# Fitting a Helical Minibinder to an AMP-Binding Enzyme, One Change at a Time

The target is an AMP-binding enzyme from Phenylobacterium, and the sequence used here may be only one domain of it. The chosen site poses a mixed chemical problem. Its strands and one nearby helix offer a greasy surface of alanine, valine, leucine, tyrosine and methionine, while acidic side chains, an arginine and two histidines sit around it. A binder has to bury hydrophobic side chains in the middle and still answer the charges nearby.

Target sequence: MLRGHHAVAEAAVVGALVEGKAESLWAFVTPDPDIMASDVLAADLKGYMRREIGEHGVPAVVIFGPLPKTHSGEVVRPVLHRIAQTGEPGDVSGLADPAVGPALAKLRADALAG

The binder is a 72-residue minibinder with two helices joined by an acidic loop.

Starting binder sequence: RNRFRRAYAAYLLRRRLRRLFFLLARSILEEFAERRRRRDRDEDDDDDDDDDEVRRLYARAYQFLIRWANSQ

Backbone model:
């Protein structure tokens, strides 16, 4: 049964263990179409999460980009886990748009280079 | 002069940010539920400080979702 959730904004959080670092939370966010992704937005999200759910719930990394989904619209979390932990999307054949995998991999690489 | 427009724009931004926070909090709960299912597949029954922190985070995320629902 579909619930009619076609949020303009979408978000997913995964835990990731990156080599040389403690396990941390990574957030992948698609903001509303008229909101520009930026470091300011990321900081605002982190600040709000810190205030509302505590420091341990604040994602260490926020990536703005598309989310990997099945053809039915469900977020494919295994792809997000692989990208966060290793930088590789893995098998993307089940995604409605397989290009999301490589796009997120690049966004991850850009985020970690800074 | 443009105080109304600025106040309205700030209101819209805050509402959108609150929705994003709701989505993030819900996804944190999904992540912890998924982690628990993977752990149950393994025989590892030892806990550690991370498990206590996860339980506290889960409780706070749940409380946030309740507050969000009551404010809408």

In the starting model, helix 1 does most of the work. Binder residues Leu20, Phe21, Leu24 and Ile28 cover the greasy surface, Ser27 and Glu31 hydrogen-bond to target strands, and Arg16 and Arg35 pair with target acids. Helix 2 adds contacts around target residues Glu52, Ile53 and His56.

Structures and outcomes alike are computed, not measured: every effect described below rests on how a structure prediction model scores the interface. Each step tests one or two changes on the best design so far, called the reference. Changes are carried forward only when the new design ranks better.

## 1. Phe21Trp and Arg35Ser

With Phe21Trp and Arg35Ser made together on helix 1, the design scores below the reference, which stays as it is. In the reference, binder Phe21 packs against target Leu45 and Tyr48, and binder Arg35 forms a salt bridge with target Glu23. Serine has no charge to offer that glutamate, which may contribute. The model does not place either new side chain reliably, however, so the two effects cannot be separated.

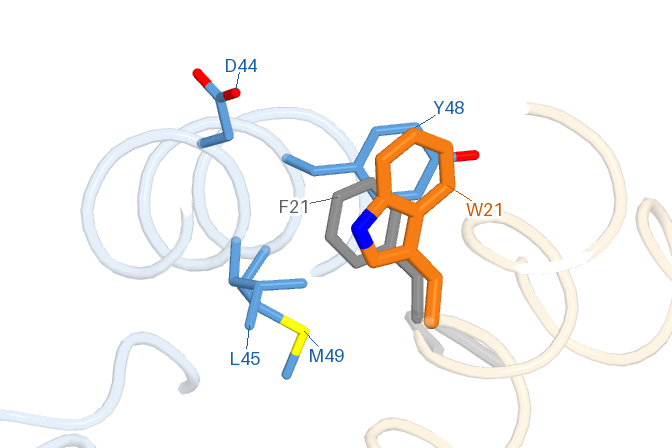
Close-up of Phe21Trp on the binder, with the old side chain in gray, the new one in orange, and target residues Asp44, Leu45, Tyr48 and Met49 in blue. Here and below, any dashes link polar atoms that lie close in one sampled model; the description keeps to bonds found in a majority of the models.

## 2. Leu20Ser

Leu20Ser, a single change on helix 1, is predicted to bind more weakly, and the reference is kept. Binder Leu20 sits against target Ala9, Val29 and Leu45, an entirely hydrophobic setting. The position of the new serine is uncertain in the model, but a small polar side chain probably gives up much of the greasy contact that leucine supplies.

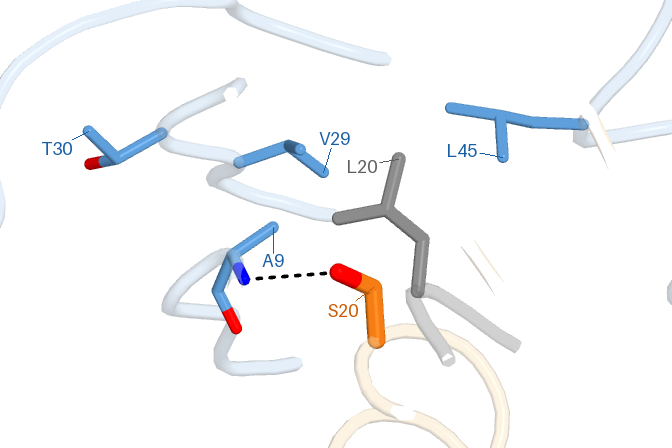
Close-up of Leu20Ser on the binder, near target residues Ala9, Val29, Thr30 and Leu45.

## 3. Phe21Val

Phe21Val returns to position 21 with a smaller side chain, this time alone, and it comes out ahead in the prediction. It is carried forward into the new reference. Binder Val21 keeps its contact with target Tyr48 and exchanges Leu45 for Met49, while binder Phe64 on helix 2 loses its own contact with Tyr48. The count of contacts hardly explains a gain; perhaps a compact hydrophobic side chain simply suits this spot better than a bulky ring.

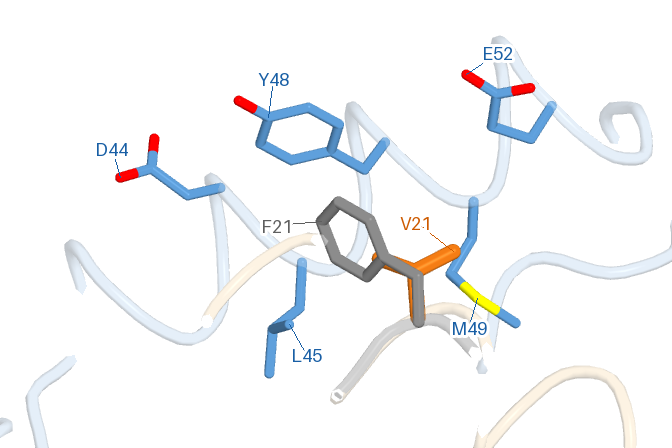
Close-up of Phe21Val on the binder, with target residues Asp44, Leu45, Tyr48, Met49 and Glu52.

## 4. Leu24Phe

Leu24Phe, again a single change, ranks far worse than the reference and is dropped. On paper the interface grows: binder Phe24 keeps leucine's contacts with target Ala11, Val13 and Met49 and adds Ala27, Val29 and Leu45. Binder Leu20 loses Val29 in exchange. Added contact is clearly not enough here, and the larger ring may be too big for this part of the surface, though the contacts do not show that directly.

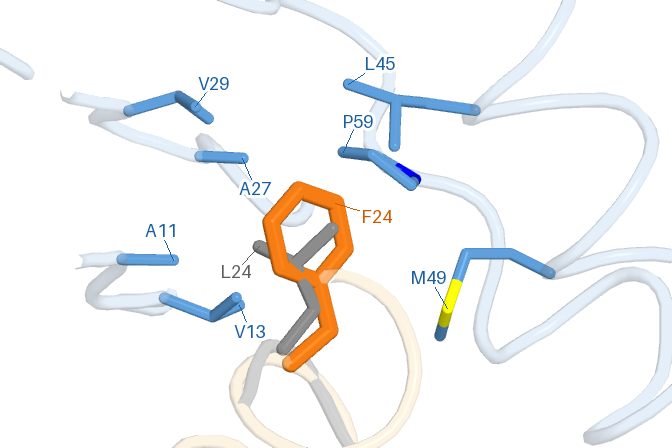
Close-up of Leu24Phe on the binder, with target residues Ala11, Val13, Ala27, Val29, Leu45, Met49 and Pro59.

## 5. Arg38Phe and Glu53Asp

Arg38Phe, near the end of helix 1, and Glu53Asp, at the start of helix 2, leave predicted affinity about level with the reference, so neither is kept. Position 38 has no lasting contact with the target before or after. Binder Asp53 still packs on target His56 and adds a hydrogen bond to it, and the backbone of binder Ser27 gains one to target Arg77. These additions bring no visible benefit.

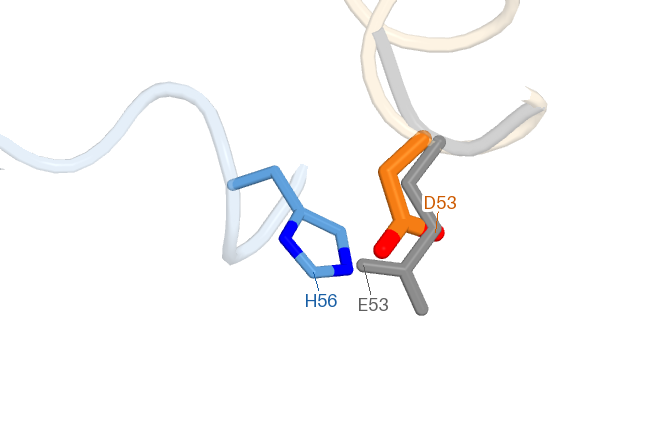
Close-up of Glu53Asp on the binder, beside target residue His56.

## 6. Leu23Gly and Glu31Tyr

Leu23Gly and Glu31Tyr, both on helix 1, together score far below the reference and are discarded. In the reference, binder Leu23 packs on target Glu10. Binder Glu31 does much more: it packs on target Val14, hydrogen-bonds to the backbone of Gly15 and to His81, and forms a salt bridge with Arg77. Tyrosine cannot supply that negative charge, a likely part of the loss. The model is unsure where both new residues lie, and the blame cannot be divided.

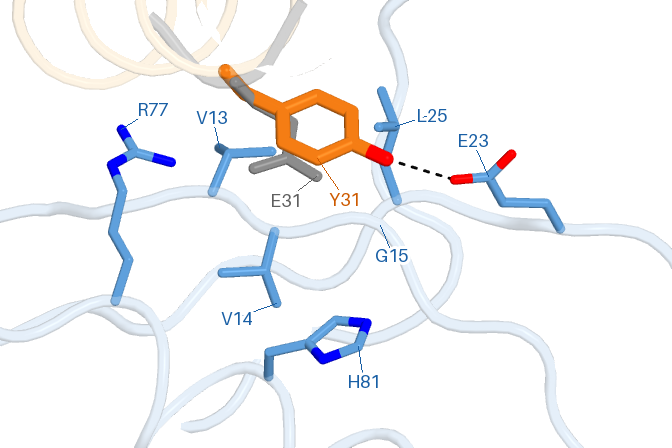
Close-up of Glu31Tyr on the binder, with target residues Val13, Val14, Gly15, Glu23, Leu25, Arg77 and His81.

## 7. Glu31Thr and Ala61Ser

Glu31Thr, paired with Ala61Ser on helix 2, ranks worse, and the reference stands. Binder Thr31 still packs on target Val14 and hydrogen-bonds to Arg77 and to the backbone of Val13, but the salt bridge with Arg77 and the hydrogen bonds to His81 and the Gly15 backbone are gone. A short neutral side chain seems a poor substitute for a charged one beside an arginine. Position 61 only grazes target Ile53 in either form, and binder Leu13 loses its contact with target Ile35.

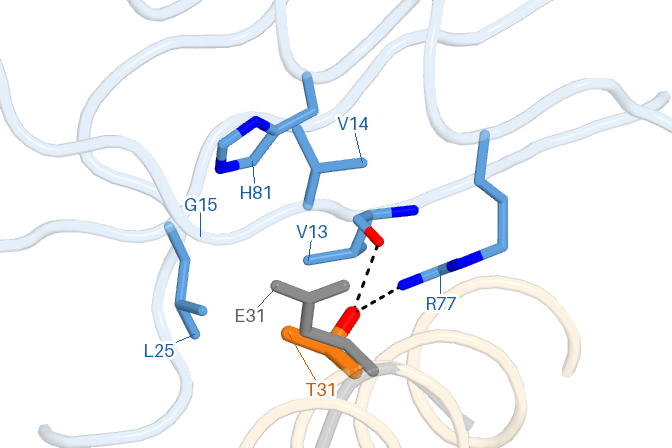
Close-up of Glu31Thr on the binder, with target residues Val13, Val14, Gly15, Leu25, Arg77 and His81.

## 8. Leu13Tyr and Glu53Asn

Leu13Tyr, early in helix 1, and Glu53Asn, at the start of helix 2, are predicted to bind more tightly together, and both enter the reference. Binder Leu13 had touched only target Ile35; Tyr13 packs on Leu41 and Asp44 and hydrogen-bonds to Asp44. Tyrosine can offer a greasy ring and a polar group at once, which plausibly suits this mixed spot. Binder Asn53 keeps its packing on target His56 and gains a hydrogen bond to it. Binder Arg18, Leu20 and Leu24 also pick up contacts, with target Tyr48, Leu41 and Leu45 in turn. Which change matters more is unknown.

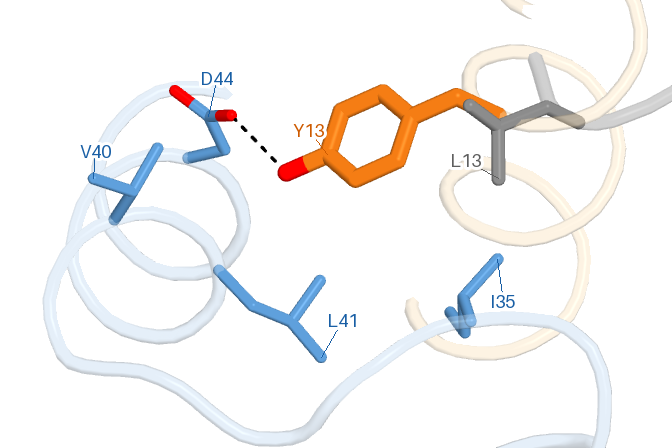
Close-up of Leu13Tyr on the binder, with target residues Ile35, Val40, Leu41 and Asp44.

## 9. Ser27Val and Leu57Tyr

Ser27Val on helix 1 and Leu57Tyr on helix 2 together come out far behind in the prediction, and the reference is unchanged. Binder Ser27 hydrogen-bonds to the backbone of target Val13 and to Arg77; valine cannot, and keeps only packing, on Ala11 and Val13. Binder Tyr57 retains target Ile53 and Gly57 but loses His56. Binder Glu31 also drops its hydrogen bond to the Gly15 backbone. The pair leaves the two effects entangled.

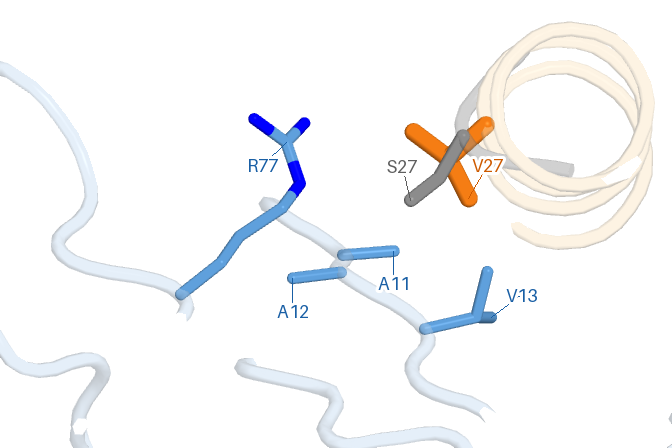
Close-up of Ser27Val on the binder, with target residues Ala11, Ala12, Val13 and Arg77.

## 10. Ser27Ile

Ser27Ile tests position 27 by itself, and predicted affinity decreases by a large margin, so the change is rejected. As with valine, both of the serine's hydrogen bonds vanish, leaving contact with target Ala11 and Val13. Neighboring binder side chains shift too: Leu20 loses target Val29 and Leu45, while Val21 gains Leu45. The likeliest reason is that a larger, purely greasy side chain cannot replace a small polar one here.

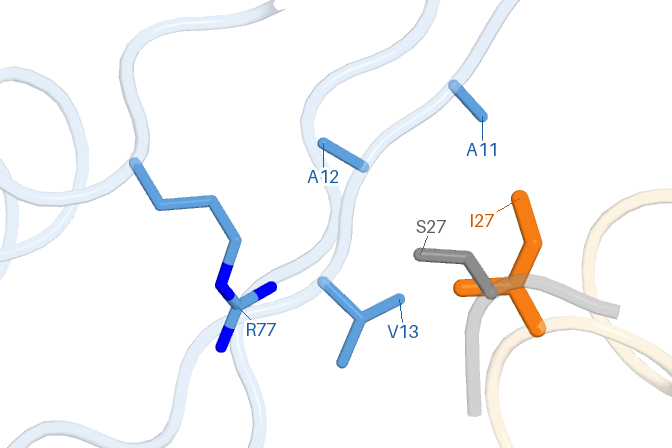
Close-up of Ser27Ile on the binder, with target residues Ala11, Ala12, Val13 and Arg77.

## 11. Tyr13Leu and Arg16Val

Tyr13Leu restores the original residue at position 13 while Arg16Val alters its neighbor on helix 1; together they rank worse and are not kept. Binder Leu13 makes only marginal contact with target Ile35, Leu41 and Asp44, without the hydrogen bond. Binder Val16 still packs on target Asp32 and Ile35 but gives up salt bridges with Asp32 and Asp34. Two greasy side chains probably serve this acidic edge poorly, though their shares remain unresolved.

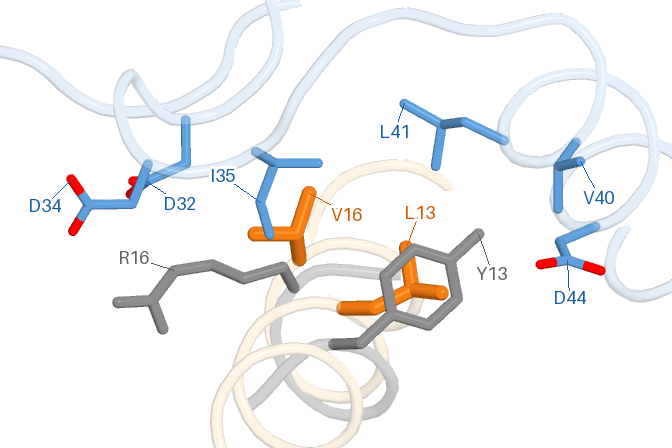
Close-up of Arg16Val and Tyr13Leu on the binder, with target residues Asp32, Asp34, Ile35, Val40, Leu41 and Asp44.

## 12. Arg26Leu and Ile28Leu

Arg26Leu and Ile28Leu, both on helix 1, score about the same as the reference, which is retained. Position 26 has no lasting target contact in either form. Binder Leu28 holds on to target Leu25 and Gly57 but loses Val13, a mild shift between side chains of the same size and character. Elsewhere, binder Glu34 gains a hydrogen bond to target His81, while binder Leu57 loses Ile53 and Gly57.

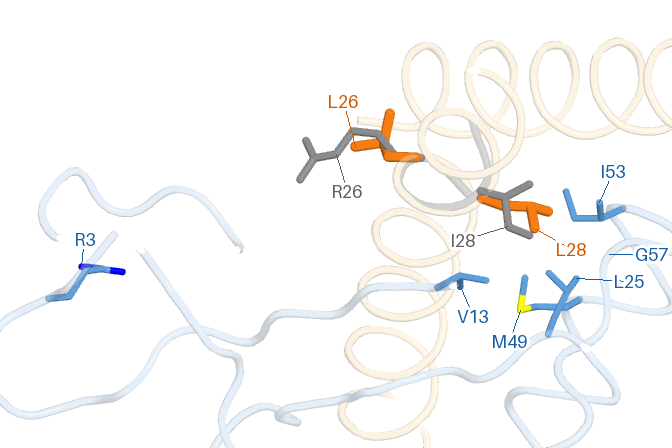
Close-up of Ile28Leu and Arg26Leu on the binder, with target residues Arg3, Val13, Leu25, Met49, Ile53 and Gly57.

## 13. Leu20Ala and Asn53Ile

Leu20Ala on helix 1, joined by Asn53Ile on helix 2, is predicted to bind more weakly than the reference, and both changes are set aside. Binder Leu20 packs on target Val29, Pro31, Leu41 and Leu45; alanine keeps just a glancing touch on Leu45, as its small size would suggest. Binder Ile53 still packs on target His56 but cannot keep the hydrogen bond. Either loss could contribute.

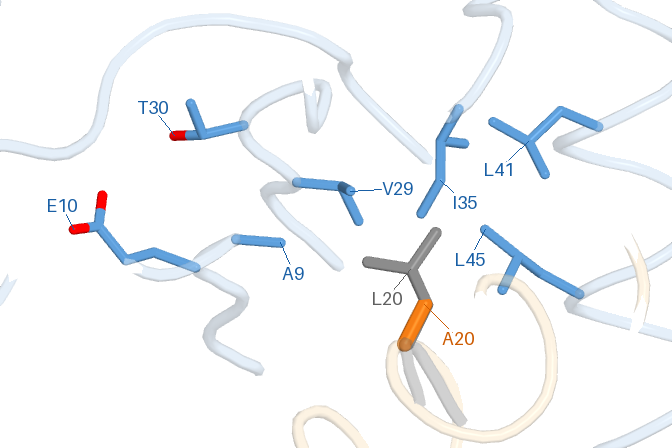
Close-up of Leu20Ala on the binder, with target residues Ala9, Glu10, Val29, Thr30, Ile35, Leu41 and Leu45.

## 14. Ile28Asn and Phe64His

Ile28Asn on helix 1 and Phe64His on helix 2 together fall behind the reference in the prediction and go no further. Binder Asn28 gains a hydrogen bond to the backbone of target Gly57 but loses its packing on Leu25 and Gly57. Binder His64 trades target Tyr48 for Ile53 and keeps Glu52. Binder Arg60 also loses a hydrogen bond to the backbone of Arg51. More polar side chains may give up too much greasy contact, but the pair hides which one costs more.

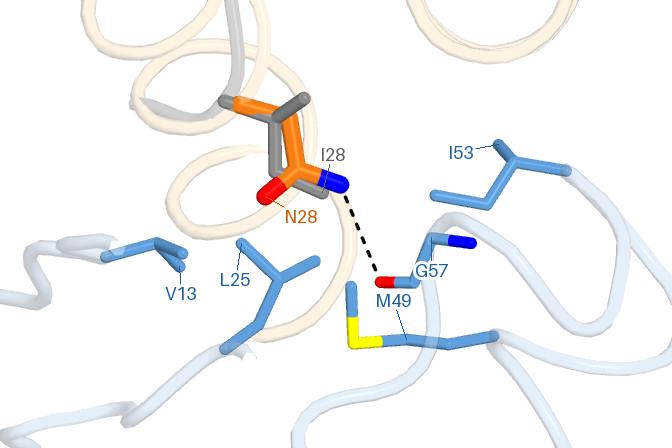
Close-up of Ile28Asn on the binder, with target residues Val13, Leu25, Met49, Ile53 and Gly57.

## 15. Arg18Ala and Tyr58Arg

Arg18Ala on helix 1 and Tyr58Arg on helix 2 together score above the reference, and both are carried forward. Binder Ala18 still packs on target Tyr48 despite its much smaller size, and position 58 has no lasting target contact before or after. Binder Arg19 gains a hydrogen bond to the backbone of target Ala9, while Leu20 loses Leu41. These modest shifts do not fully account for the improvement, nor do they say which change brings it.

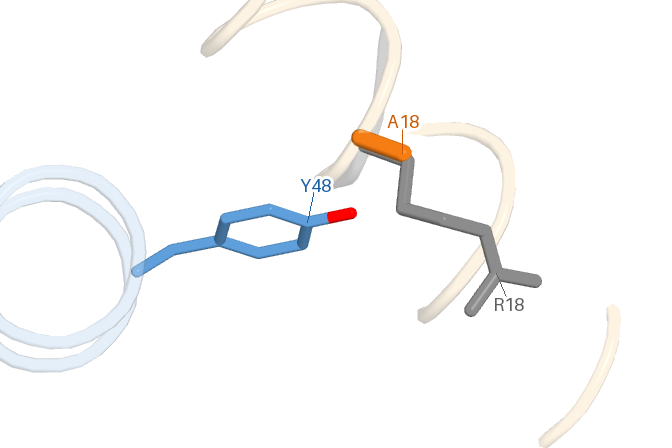
Close-up of Arg18Ala on the binder, beside target residue Tyr48.

## 16. Ile28Leu and Asp50Arg

Ile28Leu, now with Asp50Arg in the loop between the helices, gives no real difference in predicted affinity, so the reference remains. Binder Leu28 again keeps target Leu25 and Gly57 and loses Val13. Position 50 does not hold a contact with the target in either form. Binder Arg19 loses its hydrogen bond to the Ala9 backbone, while Glu34 gains one to target His81 and Arg60 one to the backbone of Glu52. Gains and losses appear roughly balanced.

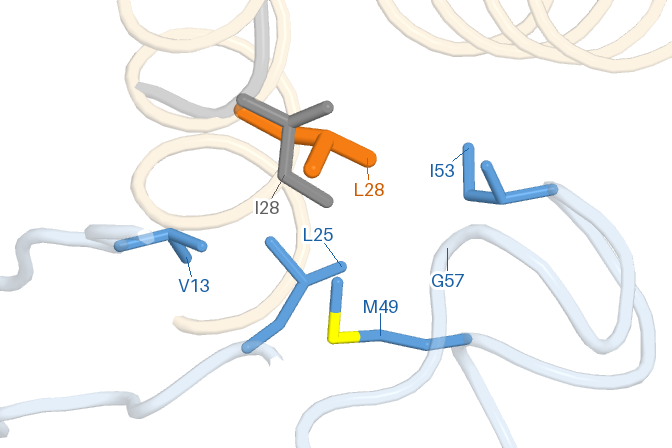
Close-up of Ile28Leu on the binder, with target residues Val13, Leu25, Met49, Ile53 and Gly57.

## 17. Ala18Tyr and Leu20Ile

Ala18Tyr and Leu20Ile, two helix 1 changes, rank level with the reference and are not adopted. Binder Tyr18 packs on target Tyr48 and Glu52 and hydrogen-bonds to Glu52, while Ile20 swaps target Pro31 for Ala9 and keeps Val29 and Leu45. Against this, binder Tyr13 loses its packing on target Leu41 and Asp44, and Val21 loses Tyr48. The new contacts may simply be paid for by those lost nearby.

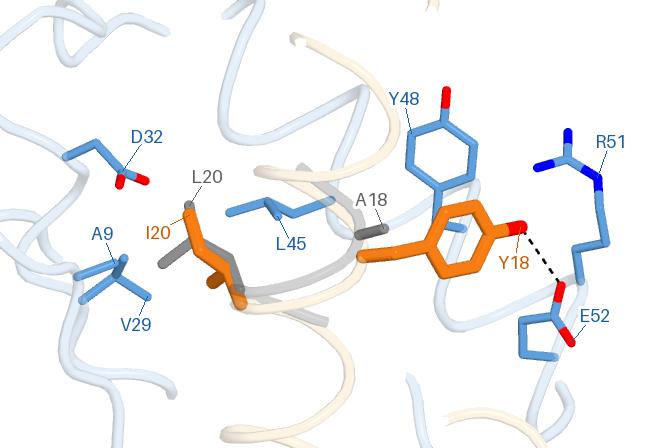
Close-up of Leu20Ile and Ala18Tyr on the binder, with target residues Ala9, Val29, Asp32, Leu45, Tyr48, Arg51 and Glu52.

## 18. Leu23Phe and Ser27Glu

Leu23Phe and Ser27Glu, close together on helix 1, rank worse as a pair, leaving the reference in place. Binder Phe23 touches the same target residues as leucine, Ala9 and Glu10. Binder Glu27 keeps the hydrogen bond to the Val13 backbone and forms a salt bridge with target Arg77, yet binder Glu30 loses its own salt bridge with that arginine. A second acid may merely compete for a charge already satisfied, but the contacts do not settle the matter.

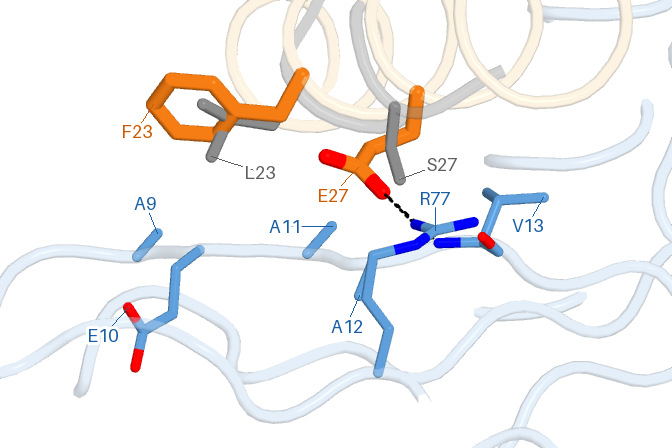
Close-up of Ser27Glu and Leu23Phe on the binder, with target residues Ala9, Glu10, Ala11, Ala12, Val13 and Arg77.

## 19. Tyr13Lys and Glu34Ser

Tyr13Lys and Glu34Ser, at opposite ends of helix 1's contact surface, together score below the reference and are dropped. Binder Lys13 forms a salt bridge with target Asp44 but loses tyrosine's packing on Ile35, Leu41 and Asp44. Binder Ser34 reaches nothing lastingly, so the salt bridge from Glu34 to target Arg77 disappears. Charge alone may not replace an aromatic ring at position 13, though the loss at position 34 could matter as much.

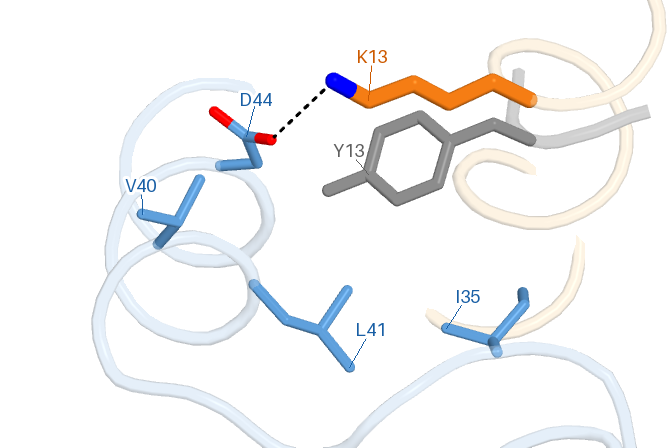
Close-up of Tyr13Lys on the binder, with target residues Ile35, Val40, Leu41 and Asp44.

## The best design

The best design is the reference set in step 15. It differs from the start by Leu13Tyr, Arg18Ala, Phe21Val, Glu53Asn and Tyr58Arg, and it is predicted to bind far more tightly than the starting binder.

Final binder sequence: RNRFRRAYAAYLYRRRLARLVFLLARSILEEFAERRRRRDRDEDDDDDDDDDNVRRLRARAYQFLIRWANSQ

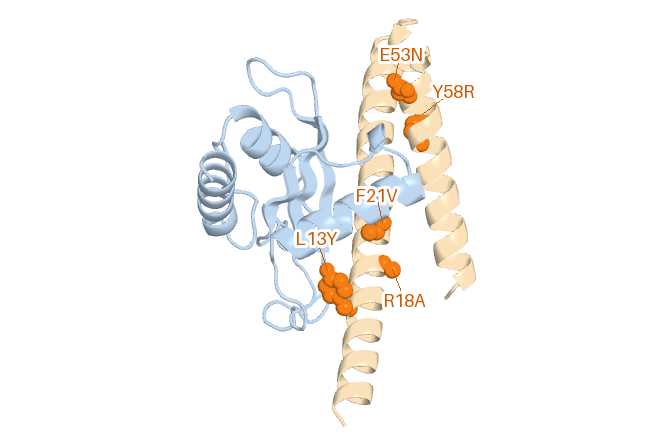
The whole final complex, with the target in pale blue, the binder in pale orange, and the side chains that differ from the start shown as orange spheres.

## What this target wants from a binder

The predictions favor a helix 1 with a greasy face of carefully chosen sizes. Position 20 wants a branched hydrophobic side chain: serine alone ranks worse, alanine does so in a pair, and isoleucine holds level in another. Position 24 favors leucine over phenylalanine, and position 21 favors valine over phenylalanine, both shown by single changes. At position 28, isoleucine and leucine look interchangeable, while asparagine appears in a weaker pair.

Polar positions need equal care. Position 27 favors small, polar serine; isoleucine alone is far worse, and valine and glutamate both appear in losing pairs. Glutamate at position 31 answers target Arg77, His81 and the Gly15 backbone, and both replacements tried there come in designs that rank worse. Arginine at 16 and glutamate at 34 seem worth keeping for their salt bridges, on the weaker evidence of one paired change each.

Tyrosine at position 13 looks well matched to target Leu41 and Asp44, and asparagine at 53 to His56, but neither has been tested alone. Alanine at 18 is likewise favored only as part of a pair.

What the predictions advise against is filling space for its own sake, trading serine's hydrogen bonds at 27 for grease, or putting small or polar side chains into the hydrophobic center. More contacts do not reliably mean a better predicted binder; side chains that match their surroundings in size and polarity are the safer guide.